# Antibody Fv variants against glycine cleavage system H protein

The target was the lipoyl-binding domain of glycine cleavage system H protein from Neisseria meningitidis serogroup B.

Target sequence: TITVGITHHAQELLGDIVFVELPEVGANLAAEEQAGVVESVKAASDVYAPIAGEVVAVNEDLPSAPETANSDPYGAGWFFKLK

Starting Fv, numbered sequentially along each chain: VH: QVQLQQSGPRLVRPSQTLSLTCAISGDSITRRAIRNSWIRQSPSRGLEWLGRTALFSRWRNDYAVSVKSRITVNPDTSRNQFTLQLNSVTPEDTALYYCARRIITEGANLLDYWGQGTLVTVSS VL: QSALTQPASVSGSPGQSITISCTGTSSDIGRYDVVSWYQQHPDKAPKVLLYDVSKRPSGVSSRFSGSKSGNTASLTISGLQAEDQADYHCSSLDSSARDVFGGGTKLTVL

Predicted structure:
Amino acid sequence: TITVGITHHAQELLGDIVFVELPEVGANLAAEEQAGVVESVKAASDVYAPIAGEVVAVNEDLPSAPETANSDPYGAGWFFKLK
Amino acid sequence: QVQLQQSGPRLVRPSQTLSLTCAISGDSITRRAIRNSWIRQSPSRGLEWLGRTALFSRWRNDYAVSVKSRITVNPDTSRNQFTLQLNSVTPEDTALYYCARRIITEGANLLDYWGQGTLVTVSS
Amino acid sequence: QSALTQPASVSGSPGQSITISCTGTSSDIGRYDVVSWYQQHPDKAPKVLLYDVSKRPSGVSSRFSGSKSGNTASLTISGLQAEDQADYHCSSLDSSARDVFGGGTKLTVL
Repeated sequence: TITVGITHHAQELLGDIVFVELPEVGANLAAEEQAGVVESVKAASDVYAPIAGEVVAVNEDLPSAPETANSDPYGAGWFFKLK
Repeated sequence: QVQLQQSGPRLVRPSQTLSLTCAISGDSITRRAIRNSWIRQSPSRGLEWLGRTALFSRWRNDYAVSVKSRITVNPDTSRNQFTLQLNSVTPEDTALYYCARRIITEGANLLDYWGQGTLVTVSS
Repeated sequence: QSALTQPASVSGSPGQSITISCTGTSSDIGRYDVVSWYQQHPDKAPKVLLYDVSKRPSGVSSRFSGSKSGNTASLTISGLQAEDQADYHCSSLDSSARDVFGGGTKLTVL
């Protein structure tokens, strides 16, 4: 199981994140397939699956608190999990 | 040059659905940077953002809390248009309705083009 | 009620400078540099004057300038002219990227 999110560097380049779109649990993604979107006041950027796999979990708290992707990108700011 | 042209009825009866269309020329509604938005204006409330649709991985909508239970914004990619539907209207929905586009790029975040406005009266 | 606070009216004489304020919170104006100002003449759609606090689109006079400090943004119009008589609206984004607007300011040129 792999946890997908954005890096500290990526969140710094985007600035404040105001919206996150997450994939559906159960979706089967190919490597490099668009899995979601992150929007900041500067831009909207795609989030890609790093490997092929099935989405087994999504961070249901993140859409209501998208700033967590900035403040805790490796912890509470995770996006989805692949198997 | 980008232009937003509105159309739709000007009189709507209470409890019915208000429907307006915004047709865009000079650019596509599908660009990642664009938020296809509806805003209304009344003397008592000033400008009030109602909602938008935007193409991310798929079309995604967001709506003002005040109208969220009654509003739908739908894109029509083939005609390069987007619509507003506001259900169960009351006289408090009487307003001048605008479509507008928000553009979000590295160097700019603004409502850069507005439609001409449609005064919609909700009355028996 | 509007999410951002503007004075209801401002007046000035031709050639003077005036400033219109727009006050929000730490969650909108105080957080993002995404303040826009729109000019609206009677029976016309709003037209952008400034965006991202202080940037002017092509074709907008350098008489219009903008700034921000804390939770308050300001539009300054120098060298007032009769055609500046209009309504002025500020806007920002809230924490959910929704547009929020001020209540508008009617500028009268005396």

All structures and binding outcomes described here were computed predictions, not measurements.

## Design 1

Heavy-chain R32Y, in CDR-H1, was predicted to be tolerated, without improving on the starting Fv, which remained the baseline. The arginine had rested against target A44 and formed a salt bridge with D46. The tyrosine could not be placed reliably, but the outcome suggested that this bridge was dispensable.

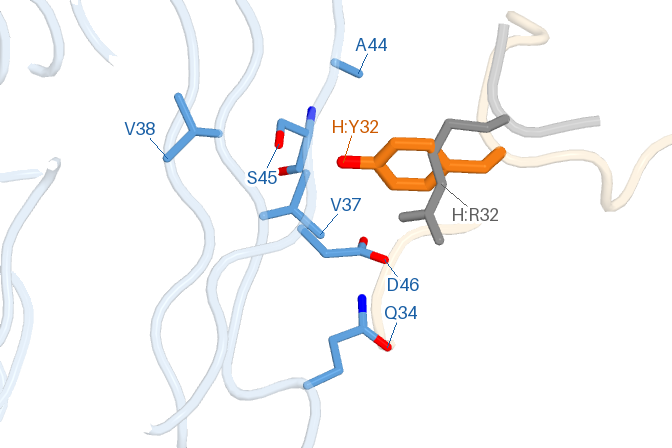
Heavy-chain R32Y, with the old side chain gray, the new one orange and target residues, including A44 and D46, blue. Dashes in these pictures mark polar contacts in a single prediction; the text counts only contacts that most of the models share.

## Design 2

Light-chain V34W, in CDR-L1, was predicted to be damaging. The valine had made a hydrophobic contact with target V41. The much larger indole may not have fitted there, although its position was uncertain.

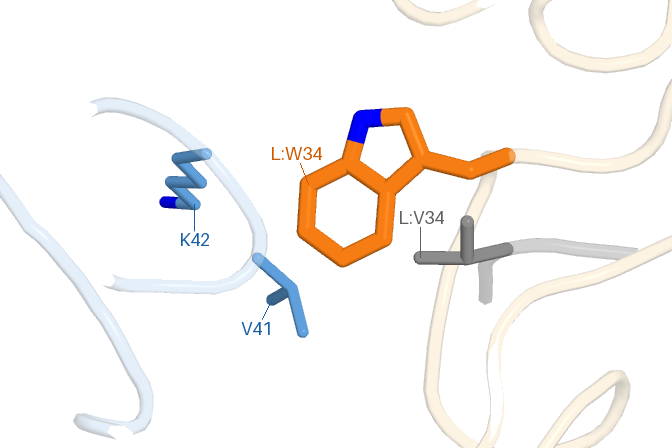
Light-chain V34W beside target V41 and K42.

## Design 3

Heavy-chain R58H, in CDR-H2, left predicted binding about the same and was not kept. The arginine had only grazed target E21, so there was probably little to lose. The histidine's placement was unresolved.

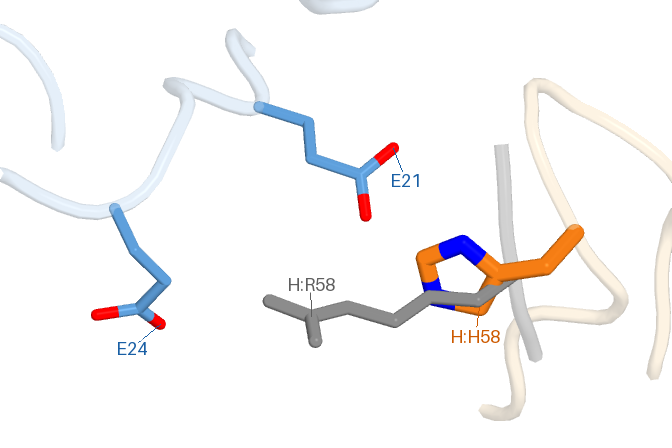
Heavy-chain R58H with target E21 and E24.

## Design 4

With heavy-chain F56Y and R58K, both in CDR-H2, the Fv was predicted to bind worse, though with some doubt. Heavy-chain F56 had covered target F19 and V37, a nonpolar patch where burying a hydroxyl could be costly unless it found a partner. Neither new side chain was modelled reliably enough to check this.

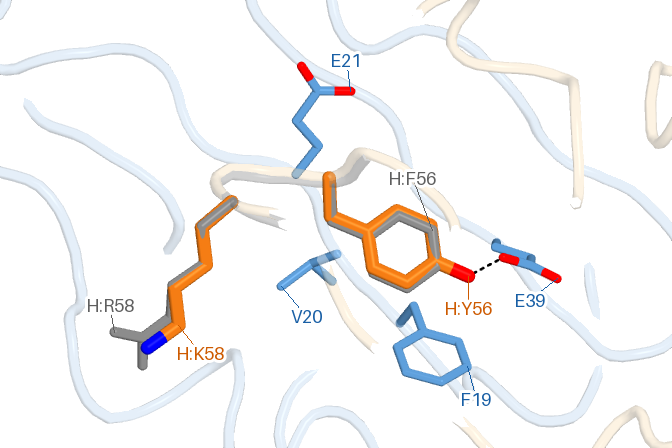
Heavy-chain F56Y and R58K near target F19, E21 and E39, with the old binder laid onto the new pose.

## Design 5

Heavy-chain R32S, F56E and T105Q, one in each CDR, were predicted to be probably damaging. They removed the arginine paired with target D46, the ring over F19 and V37, and a threonine that brushed K42. The new arrangement was uncertain, but a carboxylate facing the nonpolar patch was a plausible cause.

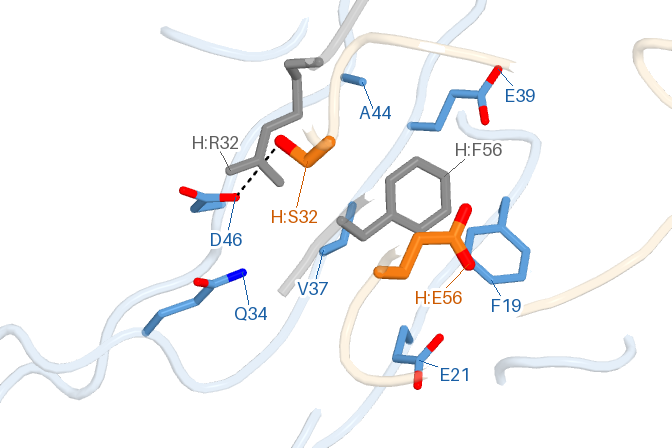
Heavy-chain F56E and R32S with target F19, V37, A44 and D46.

## Design 6

Heavy-chain I104A (CDR-H3) with light-chain A97L (CDR-L3) was predicted to be tolerated, leaving the baseline unchanged. The alanine gave up most of the isoleucine's contact with target K42, while the leucine extended its position's reach from target V18 to E39 and V41. Loss and gain may have cancelled.

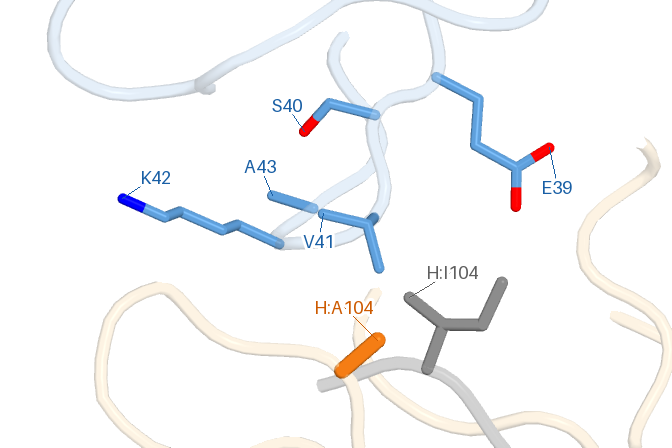
Heavy-chain I104A beside target V41, K42 and A43.

## Design 7

The design combining heavy-chain A33F, R58K and I104K was predicted to bind far better and became the baseline. In CDR-H1, phenylalanine reached target A44 and S45, where alanine had made no steady contact. Heavy-chain K104 retained the contact with target K42, formed a salt bridge with E39 and hydrogen-bonded to the backbone of S40 and V41, which an isoleucine side chain cannot do. Heavy-chain K58 stayed peripheral.

The Fv also shifted, losing light-chain contacts with target V18. The new ring and the polar bonds were the likely sources of the gain, though neither was tested alone.

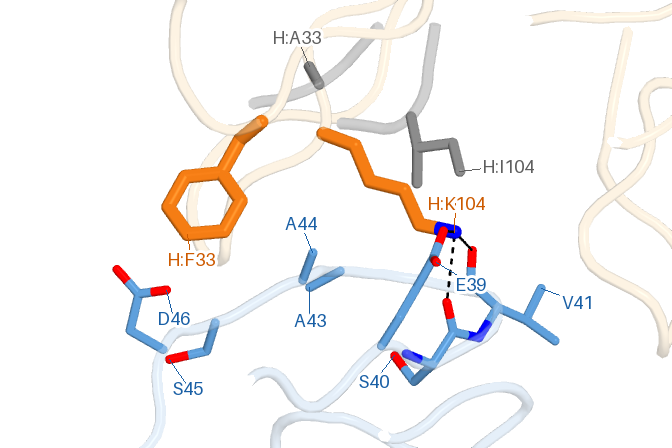
Heavy-chain I104K and A33F with target E39, S40, V41, A44 and S45.

## Design 8

Heavy-chain A108G (CDR-H3) and light-chain S96K (CDR-L3) together were predicted to be damaging. The serine had skimmed target V18, and neither new residue held a steady contact. Heavy-chain E106 lost its hold on target S45, perhaps because glycine loosened the loop.

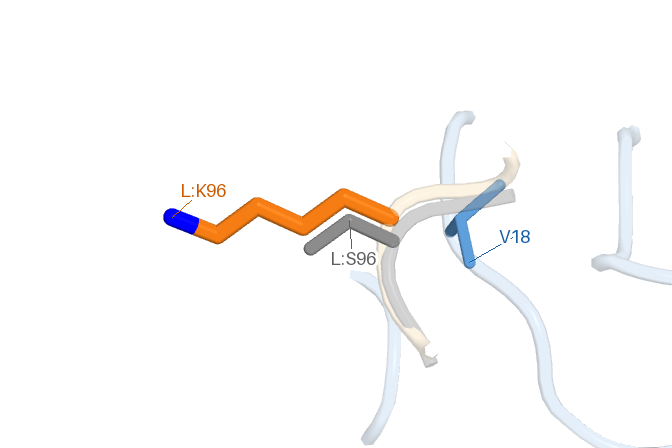
Light-chain S96K near target V18.

## Design 9

The heavy-chain L55A variant was predicted to bind worse. Neither residue at this CDR-H2 position steadily touched the target, yet heavy-chain R60 lost its salt bridge with target E21. The leucine may have supported the loop's shape.

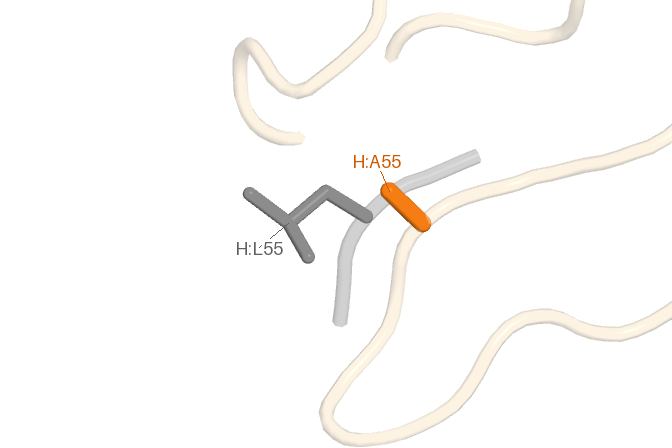
Heavy-chain L55A, with no target residue close enough to be drawn.

## Design 10

Light-chain Y32I, in CDR-L1, was predicted to be damaging. The tyrosine had lain against target D16 and V41 and hydrogen-bonded to D16. Isoleucine contacted target V41 and K42 but offered the carboxylate no donor, which likely contributed to the loss.

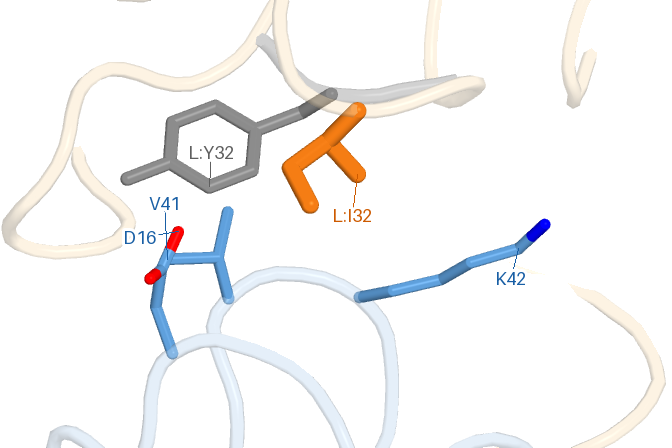
Light-chain Y32I with target D16, V41 and K42.

## Design 11

With heavy-chain N109Q, in CDR-H3, the Fv was predicted to bind far worse. Glutamine preserved the asparagine's hydrogen bonds to the backbone of target V41 and K42, but heavy-chain F33 and E106 both lost contact with target S45. Making the same bonds with a longer side chain may have displaced the neighboring interface.

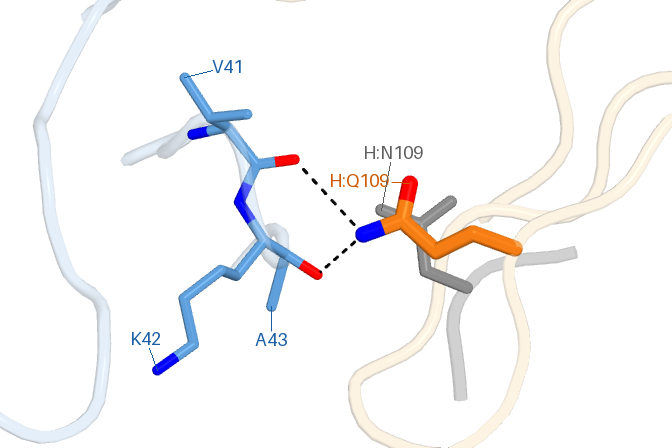
Heavy-chain N109Q beside target V41, K42 and A43.

## Design 12

Heavy-chain K104H and E106L, both in CDR-H3, were predicted to be advantageous and entered the baseline. Histidine gave up the lysine's salt bridge with target E39 but kept the hydrogen bonds to the S40 and V41 backbone. It also bonded to the backbone of target A43 and paired main chain to main chain with A44.

The leucine traded glutamate's hydrogen bond to target S45 for nonpolar contact with A43 and the helical residue L14. Together, these gains apparently outweighed the lost charge pairs, including heavy-chain R60 with target E21.

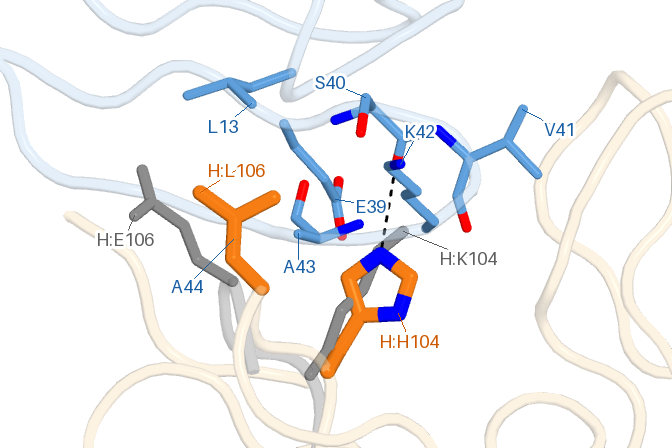
Heavy-chain K104H and E106L with target L13 and E39 through A44.

## Design 13

Heavy-chain R35Y and F56Y with light-chain K55S were predicted to be tolerated but were not carried forward. In CDR-H1, heavy-chain Y35 replaced a salt bridge to target E39 with a hydrogen bond. Heavy-chain Y56 stayed over target F19 and V37 while also bonding to E39, and heavy-chain R52 gained a salt bridge there, possibly compensating. Light-chain position 55, in CDR-L2, had no steady contact before or after.

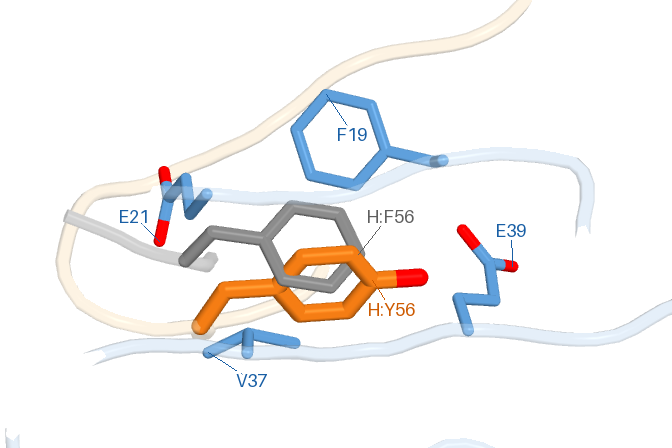
Heavy-chain F56Y among target F19, E21, V37 and E39.

## Design 14

Heavy-chain F33R with light-chain R31Y was predicted to be severely damaging. The phenylalanine had spanned target A44, S45 and D46, whereas arginine engaged only A44. In CDR-L1, the tyrosine reduced a salt bridge with target D16 to a glancing touch. Either loss could have dominated.

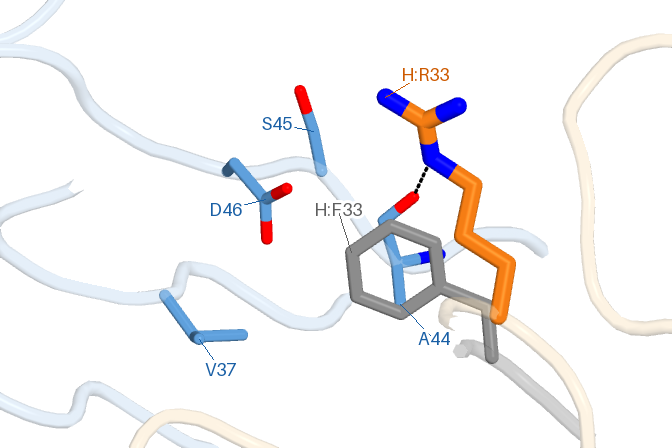
Heavy-chain F33R near target V37, A44, S45 and D46.

## Design 15

The heavy-chain F33L variant was predicted to bind better and became the baseline. Leucine kept the contacts with target A44 and S45 and exchanged D46 for V37, seemingly a better partner for a branched nonpolar side chain. Nearby, heavy-chain R52 gained a salt bridge with target E39.

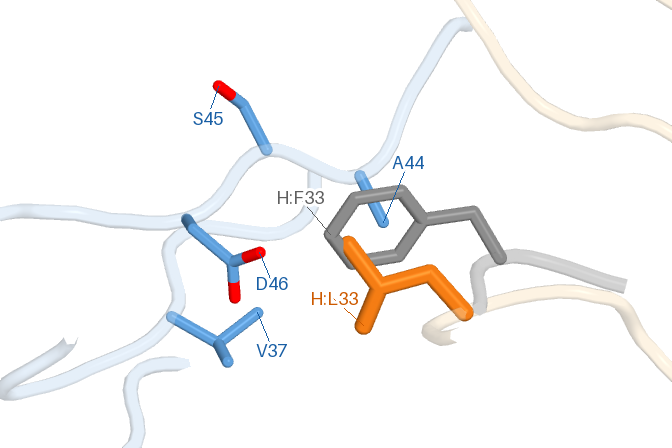
Heavy-chain F33L near target V37, A44, S45 and D46.

## Design 16

The reverse mutation heavy-chain H104K was predicted to be damaging. Lysine regained its salt bridge with target E39 but lost histidine's hydrogen bonds to the A43 and A44 backbone, while heavy-chain R52 lost its own bridge to that glutamate. This isolated change suggested that backbone bonding was worth more here than a positive charge.

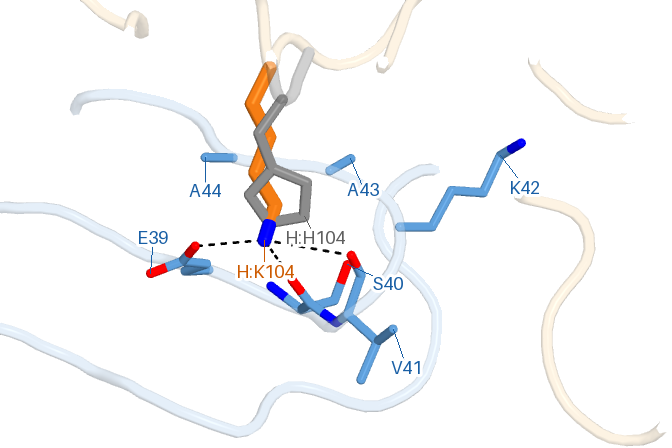
Heavy-chain H104K alongside target E39 through A44.

## Design 17

Heavy-chain T105Y with light-chain V34L and A97I was predicted to be damaging, though not with certainty. The tyrosine remained as marginal as the threonine. Light-chain L34 added target V41, and light-chain I97 added target V18, E39 and S40. However, light-chain Y32 lost its hydrogen bond to target D16, and heavy-chain R52 its bridge to target E39. The extra bulk may have pushed these polar pairs apart.

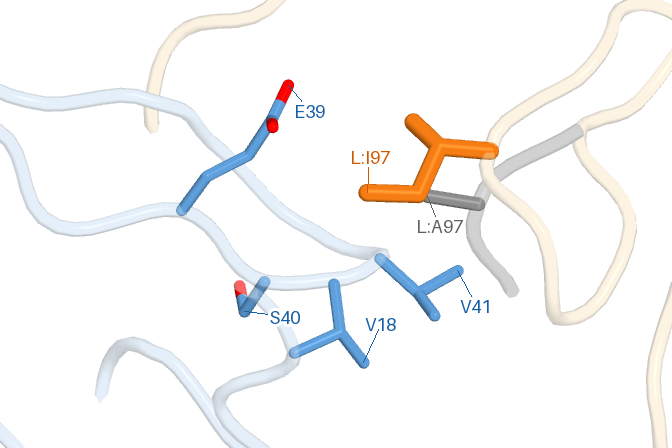
Light-chain A97I with target V18, E39, S40 and V41.

## Design 18

With heavy-chain S57T, H104K and L106E, the Fv was predicted to bind far worse. In CDR-H2, threonine preserved serine's hydrogen bonds to target E21. Lysine again lost the backbone bonds to target A43 and A44, and glutamate surrendered leucine's close contact with target L13, L14 and A43. The larger drop than in design 16 pointed to a charge beside this hydrophobic patch, although S57T could not be excluded.

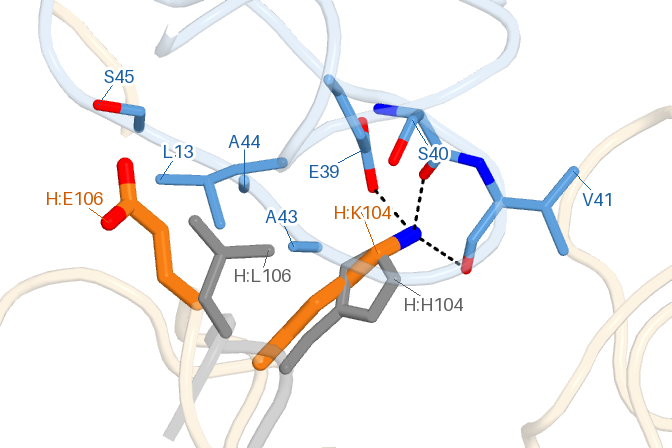
Heavy-chain H104K and L106E with target L13, E39, A43 and A44.

## The final design and what the target favored

Design 15 was the best overall and was predicted to bind far better than the starting Fv. It carried heavy-chain A33L, R58K, I104H and E106L.

Final sequence: VH: QVQLQQSGPRLVRPSQTLSLTCAISGDSITRRLIRNSWIRQSPSRGLEWLGRTALFSKWRNDYAVSVKSRITVNPDTSRNQFTLQLNSVTPEDTALYYCARRIHTLGANLLDYWGQGTLVTVSS VL: QSALTQPASVSGSPGQSITISCTGTSSDIGRYDVVSWYQQHPDKAPKVLLYDVSKRPSGVSSRFSGSKSGNTASLTISGLQAEDQADYHCSSLDSSARDVFGGGTKLTVL

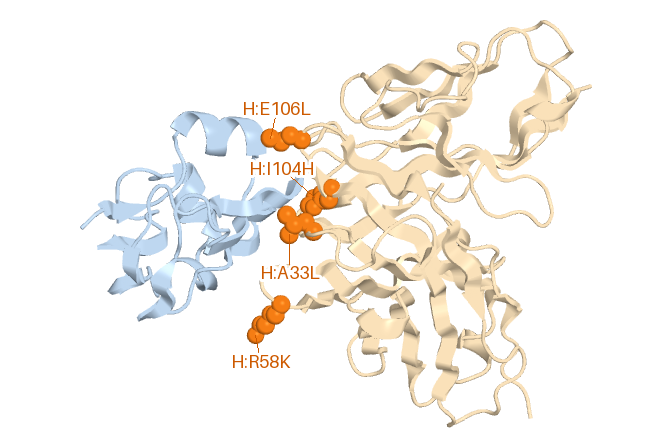
The final complex, with the target pale blue, the binder pale orange and side chains that differ from the start as orange spheres.

The predictions favored a CDR-H3 that hydrogen-bonded to the target backbone from S40 to A44, through histidine at heavy-chain 104 and the short amide of asparagine at 109. Around these, they favored nonpolar side chains: heavy-chain L33 against target V37 and A44, heavy-chain L106 against target L13 and L14, and an aromatic ring at heavy-chain 56 over target F19 and V37.

Acidic target residues were met by arginines and hydroxyls. Target D16 paired with light-chain R31 and Y32, target E21 with heavy-chain S57 and R60, and target E39 with heavy-chain R35 and R52.

The predictions disfavored lengthening heavy-chain N109, trimming heavy-chain L55, replacing light-chain Y32 with isoleucine and placing tryptophan at light-chain 34. Charged residues at heavy-chain 33, 56 and 106 also looked unfavorable, although that evidence came only from combined mutations.